A binder for this site on a carboxymuconolactone decarboxylase family protein from Ancylobacter faces a problem of mixed chemistry. Helices and a loop present aliphatic and aromatic side chains alongside glutamates and an arginine. Covering nonpolar surface is generally favorable, but covering a charge or a backbone polar group costs energy unless something replaces the displaced water.

Target sequence: MNAAPQTLTPDERQALSAIADVLIPRFAHMPSASDVELCGPPIDRALGARPDLLATARSLAKQARGSHAEDIVREIEVDDPKTLNAVLQLMAGAYFMLPEVRSILGYAGQERR

Starting nanobody: DVQLVESGGGLVQPGGSLRLSCAYSGSIFVNKVIDWYRQAPGKERELVAGIEIHFVLGADSTNYADSVKGRFTISRDSAKNTVYLQMNSLKPEDTAVYYCNARPLRSREGGGYWGQGTQVTVSS

Folding the sequences together gives this model.
Amino acid sequence: MNAAPQTLTPDERQALSAIADVLIPRFAHMPSASDVELCGPPIDRALGARPDLLATARSLAKQARGSHAEDIVREIEVDDPKTLNAVLQLMAGAYFMLPEVRSILGYAGQERR
Amino acid sequence: DVQLVESGGGLVQPGGSLRLSCAYSGSIFVNKVIDWYRQAPGKERELVAGIEIHFVLGADSTNYADSVKGRFTISRDSAKNTVYLQMNSLKPEDTAVYYCNARPLRSREGGGYWGQGTQVTVSS
Repeated sequence: MNAAPQTLTPDERQALSAIADVLIPRFAHMPSASDVELCGPPIDRALGARPDLLATARSLAKQARGSHAEDIVREIEVDDPKTLNAVLQLMAGAYFMLPEVRSILGYAGQERR
Repeated sequence: DVQLVESGGGLVQPGGSLRLSCAYSGSIFVNKVIDWYRQAPGKERELVAGIEIHFVLGADSTNYADSVKGRFTISRDSAKNTVYLQMNSLKPEDTAVYYCNARPLRSREGGGYWGQGTQVTVSS
């Protein structure tokens, strides 16, 4: 296999999953990040398309270790908005490409737009 | 930090309408709750209407106290960081100071930031 890590570790995924649930909570008909295991295969697909974001995702996971995810998000909203924006792009991208998410949005949008 | 400014209060006759604005400035939470509360003289502050604002999901959820349902409408303009409370069919019992509150989604009630309040008086 490749010599360098090319995927997130289980600890990194756990930390990012907590962050992801702050950013994408369960709401109305929409599943939460955890409901769709966003920080599993979906984020791997997104990182495949954007490998440049792997280092940013790992850095955030490190910051989040041992901390409350809500506090981390509030901190980076003020102190490091570039990291927050990059993580939002990554996680939103992974989320909205999921077939179950696209199905929910396509059905609702087709009926009432 | 975060500042909230209410406006649009005033004196109006029963049956009249007012539109309150809550403008928030600064870097506020990604997902947030903006609530309108009111406090009449001699009474405790009470929730009137609220809006959950979801940035990633791009959708809102609204709720209303029973006493204002059907008469008041909460809405927002994300381009202006402003939440509105449209108050129709106003009654004397709607007389109160109206306060805007902003907090992160899933945070403790009573946390976050409060505006200074705007007076609404419904009288003949």

All structures and binding outcomes here were computed, and none was measured. Numbering is sequential along each chain and follows no antibody scheme.

In the starting nanobody's CDR1, F29 lay against target R74, V30 touched target L23 and made a backbone hydrogen bond to E77, and N31 hydrogen-bonded to the target backbone at V22 and L23. In CDR2, F55, V56 and L57 covered nonpolar surface, while H54 and A59 joined framework S61 around target F27. From CDR3, P104 met target R74. Each trial began from the best design so far, and edits were carried forward only where stated.

## Trial 1: positions 29 and 30

Changing F to W at position 29 and V to I at position 30 was predicted to weaken binding. The original residues had contacted target R74, L23 and E77, but the variant could not be placed reliably. Both edits added bulk, and their effects could not be separated here.

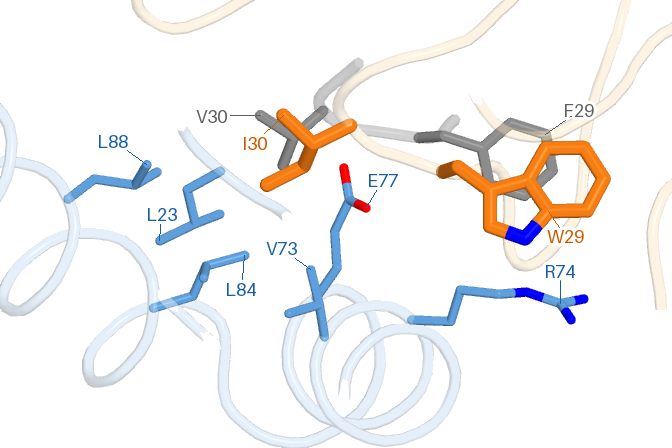
The edits to W29 and I30 near target L23, R74 and E77, with old side chains gray, new ones orange and target residues blue. Each close-up shows one of several predicted models, with close polar atoms joined by dashes; some don't hold up in repeat predictions, and the text doesn't count them.

## Trial 2: positions 29 and 55

With F to W at position 29 and F to L at position 55, the nanobody was predicted to bind much more tightly. Where F29 had met target R74, W29 rested against target E77, and L55 only grazed target L88, which F55 had covered. Binder E52 gained contact with target F27 and binder H54 with target P25, while binder V56 lost target F96.

The broad indole may have suited the glutamate's carbon stem, and the smaller leucine may have let CDR2 settle against the target loop, though neither edit was tested alone. Both were carried forward in the new best design so far.

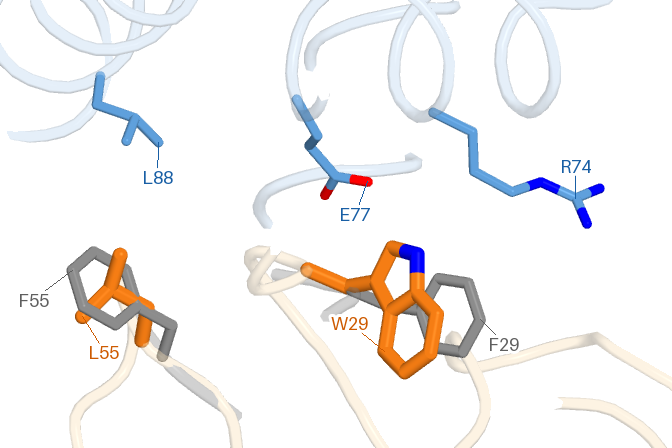
The edits to W29 and L55, with target R74, E77 and L88.

## Trial 3: positions 30 and 106

The predicted effect of V to I at position 30 with R to S at position 106 was strongly negative. V30 had nestled among target L23, L84 and L88; I30 retained only L84 of these, along with the backbone hydrogen bond to E77. S106 still touched target E70 but could not replace arginine's salt bridge. Binder H54, V56 and P104 also lost contacts, so poorer fit and lost charge pairing may both have mattered.

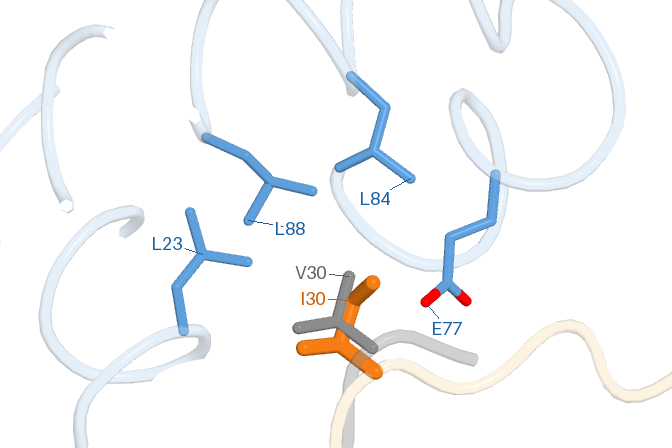
The edit to I30, with target L23, E77, L84 and L88.

## Trial 4: positions 52 and 104

Changing E to I at position 52 and P to I at position 104 was expected to hurt binding greatly. E52 had leaned on target F27 and P104 on target R74. No dependable arrangement emerged for the variant, leaving the cause unresolved.

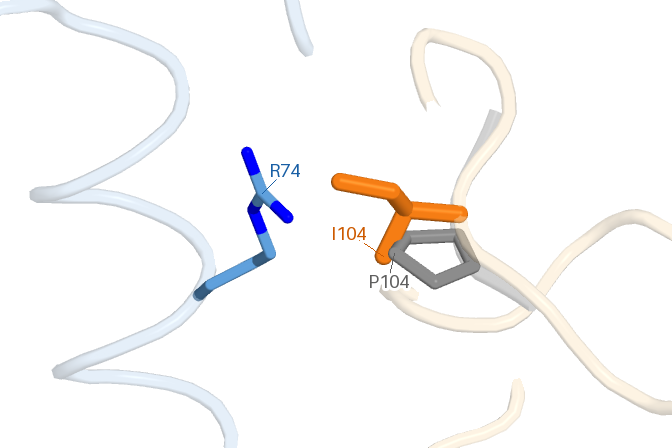
The edit to I104, overlaid on the earlier pose beside target R74.

## Trial 5: positions 52 and 104

A variant with E to Q at position 52 and P to F at position 104 was predicted to bind much more weakly. Its placement was too uncertain to show whether contacts with target F27 and R74 survived. Glutamine removed a charge with little change in shape, while phenylalanine added bulk and released proline's backbone constraint; either could have been responsible.

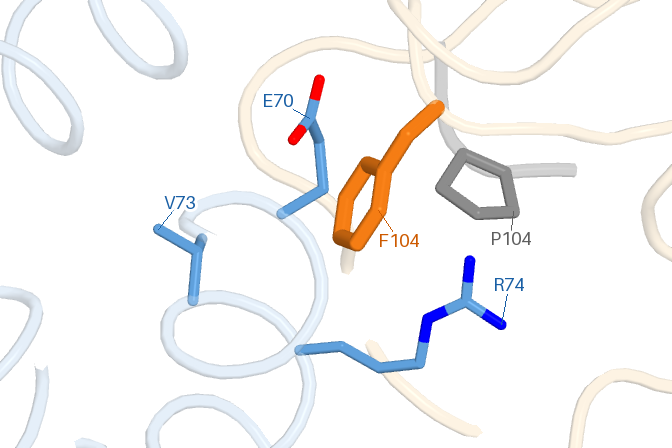
The edit to F104, with target E70, V73 and R74.

## Trial 6: positions 28 and 106

Together, I to Y at position 28 and R to N at position 106 were predicted to weaken binding sharply. I28 had brushed target E77, and R106 had paired with target E70. The new contacts were indeterminate, but a short, neutral asparagine cannot form that salt bridge, which may explain part of the loss.

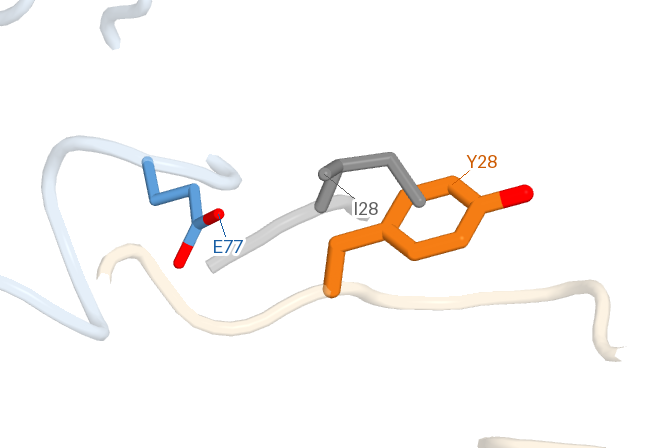
The edit to Y28 beside target E77.

## Trial 7: positions 52 and 59

For E to P at position 52 with A to V at position 59, the predicted effect was large and negative. Both original residues had bordered target F27, and the variant found no convincing position. Proline might have distorted the start of CDR2, or valine might have crowded the target's ring.

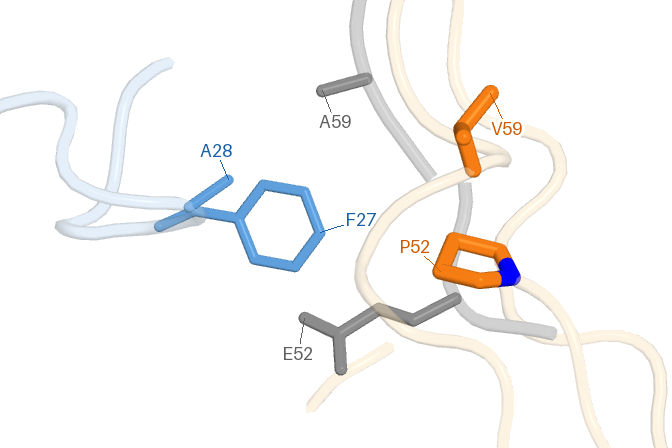
The edits to P52 and V59, overlaid on the earlier pose near target F27 and A28.

## Trial 8: positions 28 and 55

Changing I to V at position 28 and L to I at position 55 was expected to hurt considerably. V28 skimmed target R74 as well as E77, and I55 engaged target L23 and L88 more fully than leucine had. However, the nanobody shifted. Binder S27, N31 and V56 gained contacts, but W29 left target E77, and V30 lost both target L23 and its backbone hydrogen bond to E77. The gains apparently could not offset this rearrangement of CDR1.

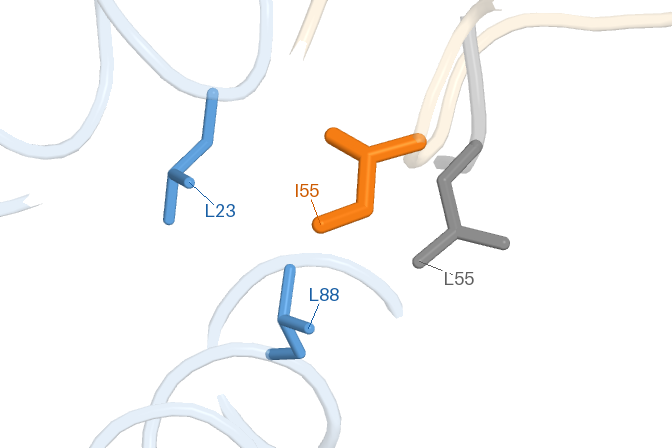
The edit to I55, with target L23 and L88.

## Trial 9: positions 28 and 56

With I to M at position 28 and V to I at position 56, the design was predicted to bind far more weakly. I28 had lightly touched target E77, while V56 had fitted against target I24 and A92. Methionine's flexibility or isoleucine's extra carbon could have been costly, but the modelled complex was too uncertain to say.

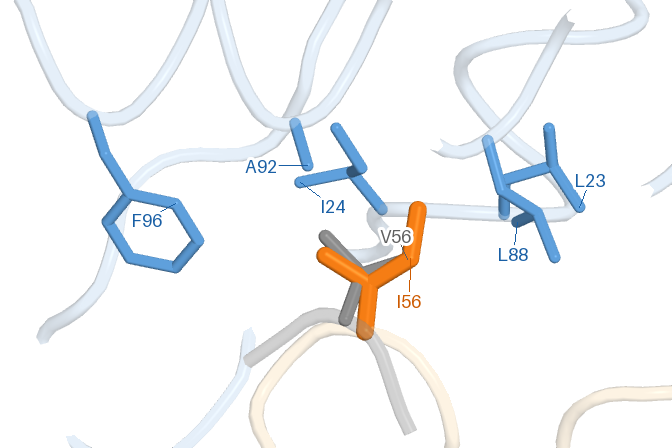
The edit to I56, with target I24, A92 and F96.

## Trial 10: position 30

On its own, V to I at position 30 was predicted to weaken binding greatly. Valine had sat among target L23, L84 and L88, and no trustworthy pose emerged with isoleucine. Together with trials 1 and 3, this suggested that the leucine cluster had little room for even one more carbon.

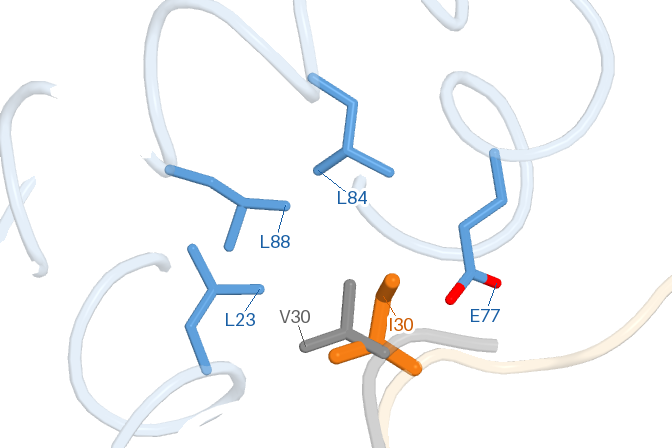
The edit to I30 amid target L23, E77, L84 and L88.

## Trial 11: position 52

The predicted effect of E to F at position 52 was strongly negative. Glutamate had contacted target F27, but no reliable contacts could be assigned to phenylalanine. An aromatic neighbor does not guarantee stacking, and the new ring may have lacked the space or angle it needed.

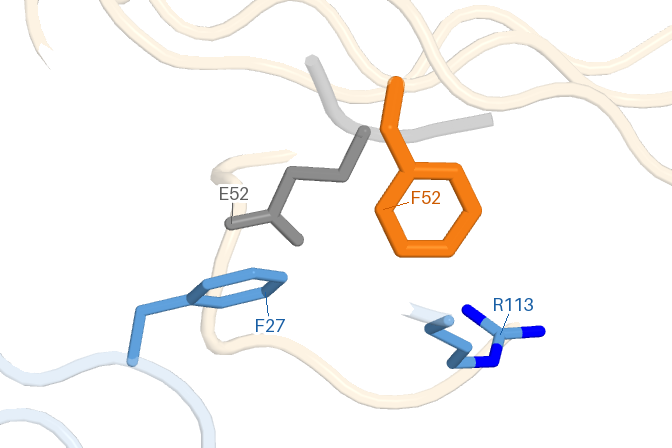
The edit to F52, with target F27 and R113.

## Trial 12: positions 30 and 106

Changing V to P at position 30 and R to N at position 106 was expected to hurt badly. The variant's pose remained unclear, although chemistry suggested two causes. Proline lacks an amide hydrogen and could have disrupted the backbone bond to target E77, while asparagine removed the charge that had paired with target E70.

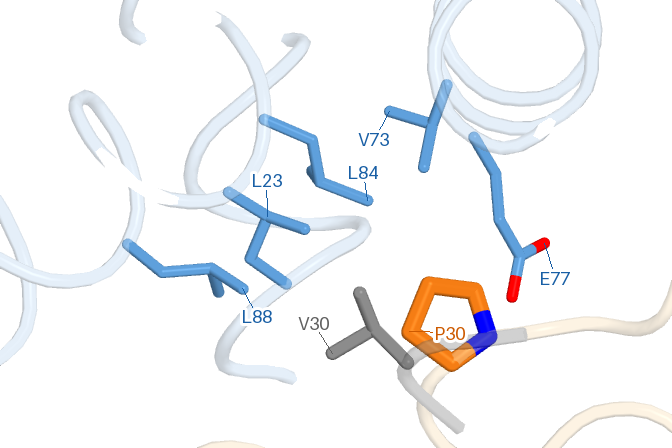
The edit to P30, with target L23, E77, L84 and L88.

## Trial 13: position 27

The nanobody with S to D at position 27 was predicted to bind much more weakly. Serine had made no consistent target contact, and the variant could not be positioned with confidence, so contacts did not explain the result. Repulsion from the site's glutamates was one possibility.

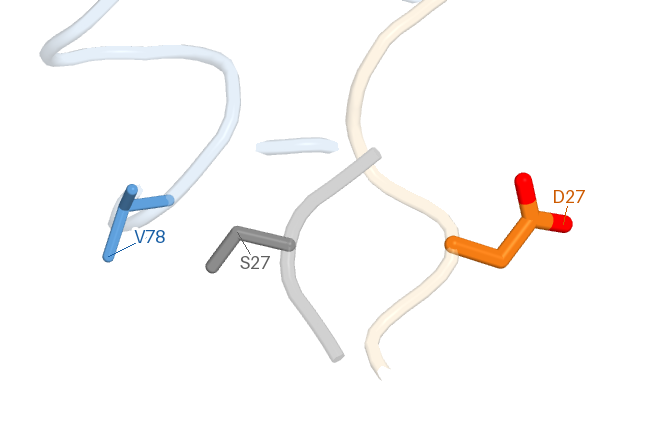
The edit to D27, overlaid on the earlier pose near target V78.

## Trial 14: positions 31 and 59

Combining N to D at position 31 with A to S at position 59 was predicted to weaken binding substantially. N31 had hydrogen-bonded to the backbone of target V22 and L23, and A59 had touched target F27. No clear pose emerged. Aspartate's inability to donate hydrogen bonds as asparagine does may have mattered, as may serine's hydroxyl beside a nonpolar ring.

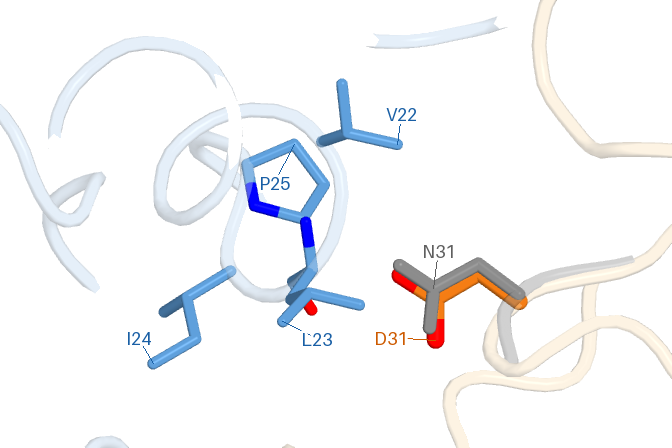
The edit to D31, overlaid on the earlier pose along target V22 through P25.

## Trial 15: position 27

Changing S to A at position 27 was predicted to strengthen binding. Neither residue held a steady contact with the target, so the benefit was presumably indirect, perhaps through the preferred shape of CDR1. A27 was carried forward with W29 and L55 in the new best design so far.

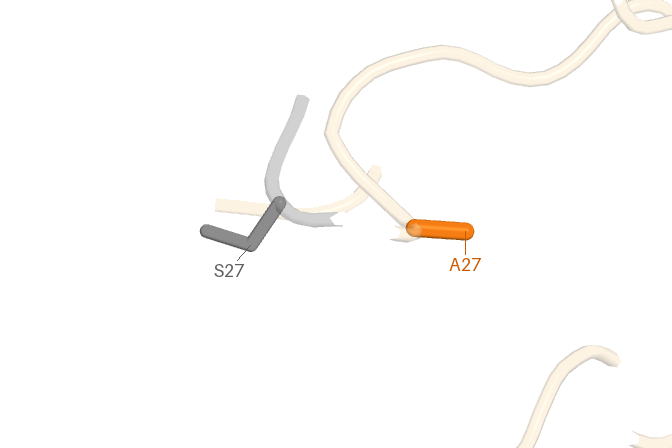
The edit to A27, with the old binder overlaid on the new pose and no target residue near enough to draw.

## Trial 16: positions 54 and 55

The predicted effect of H to I at position 54 with L to I at position 55 was strongly negative. I54 preserved histidine's contacts with target P25 and F27, but I55 lost leucine's light touch on target L88. Binder I28, by then resting against target E77 and V78, lost both, and binder L57 lost target I24. Side chains branching close to the backbone may have altered how the loops sat.

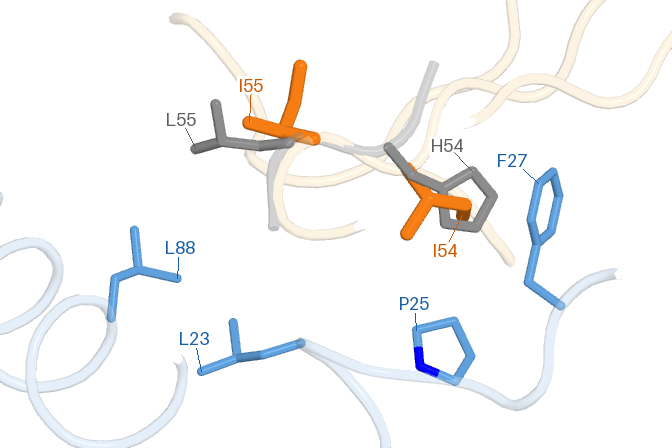
The edits to I54 and I55, with target L23, P25, F27 and L88.

## Trial 17: position 57

Changing L to E at position 57 was expected to hurt severely. Leucine had occupied a hydrophobic patch formed by target I24, F27, M30 and Y95. The variant had no well-defined placement, plausibly because burying a carboxylate there would strip away its water without supplying a positive partner.

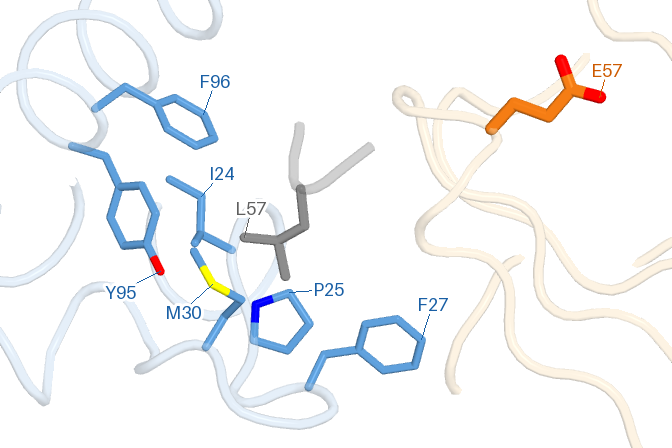
The edit to E57, overlaid on the earlier pose among target I24, F27, M30 and Y95.

## Trial 18: positions 28 and 31

With I to H at position 28 and N to A at position 31, the design was predicted to bind far more weakly. Its contacts could not be established. Histidine was more polar than the isoleucine that had met target E77 and V78, and alanine lacked an amide side chain to bond with target V22 and L23, so either edit could have contributed.

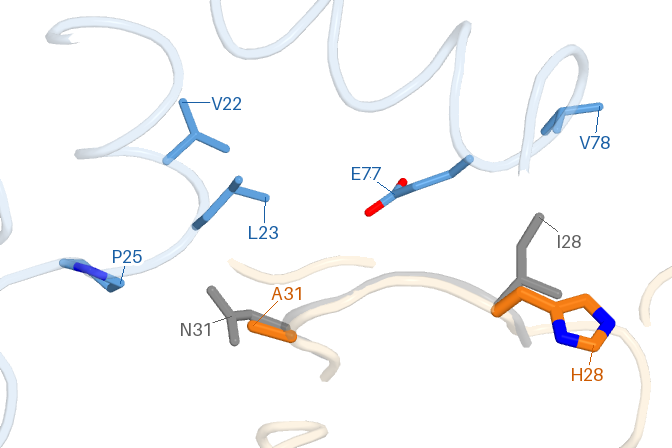
The edits to H28 and A31, overlaid on the earlier pose near target V22, L23, E77 and V78.

## Trial 19: positions 29 and 54

Changing W to H at position 29 and H to L at position 54 was predicted to weaken binding. H29 hydrogen-bonded to target E70 instead of covering E77, and L54 kept target F27 but lost P25. Binder V30, L55 and V56 gained nonpolar contacts, yet I28 left target E77 and V78, and V30 lost its backbone bond to target E77. As in trial 8, new contacts seemed a poor exchange for the hold around that glutamate.

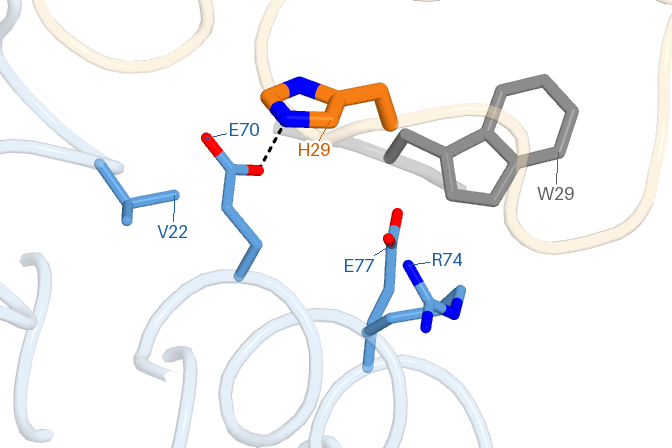
The edit to H29, with target V22, E70, R74 and E77.

## The overall best design

The best design came from trial 15 and combined S to A at position 27, F to W at position 29 and F to L at position 55. It was predicted to bind much more tightly than the start, with moderate confidence in the modelled interface.

Final sequence: DVQLVESGGGLVQPGGSLRLSCAYSGAIWVNKVIDWYRQAPGKERELVAGIEIHLVLGADSTNYADSVKGRFTISRDSAKNTVYLQMNSLKPEDTAVYYCNARPLRSREGGGYWGQGTQVTVSS

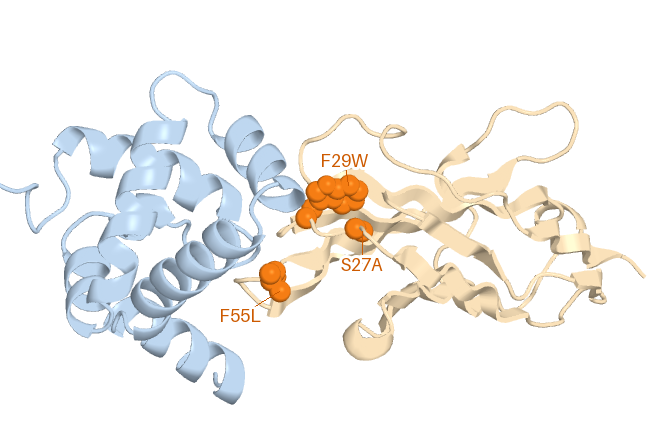
The whole final complex, with the target pale blue, the binder pale orange and side chains that differ from the start as orange spheres.

## What this target wants

In CDR1, the predictions favored nonpolar I28 and broad W29 against target E77, compact V30 among the target's leucines with its backbone bond intact, and the neutral amide of N31 facing the target backbone. Just outside the interface, binder position 27 did best with small, uncharged alanine.

In CDR2, they favored hydrophobic V56 and L57 around target I24, with binder E52, H54, A59 and framework S61 surrounding target F27. Leucine was preferred at position 55 despite its slight contact, although it was never tested in isolation. In CDR3, the favored design kept P104 against target R74 and positive R106 paired with target E70, with support likewise limited to paired edits.

The clearest things to avoid, each isolated by a single edit, were aspartate at binder position 27, isoleucine at 30, phenylalanine at 52 and glutamate at 57. More broadly, the predictions favored preserving the fit of CDR1 around target E77 over gaining contacts at its expense.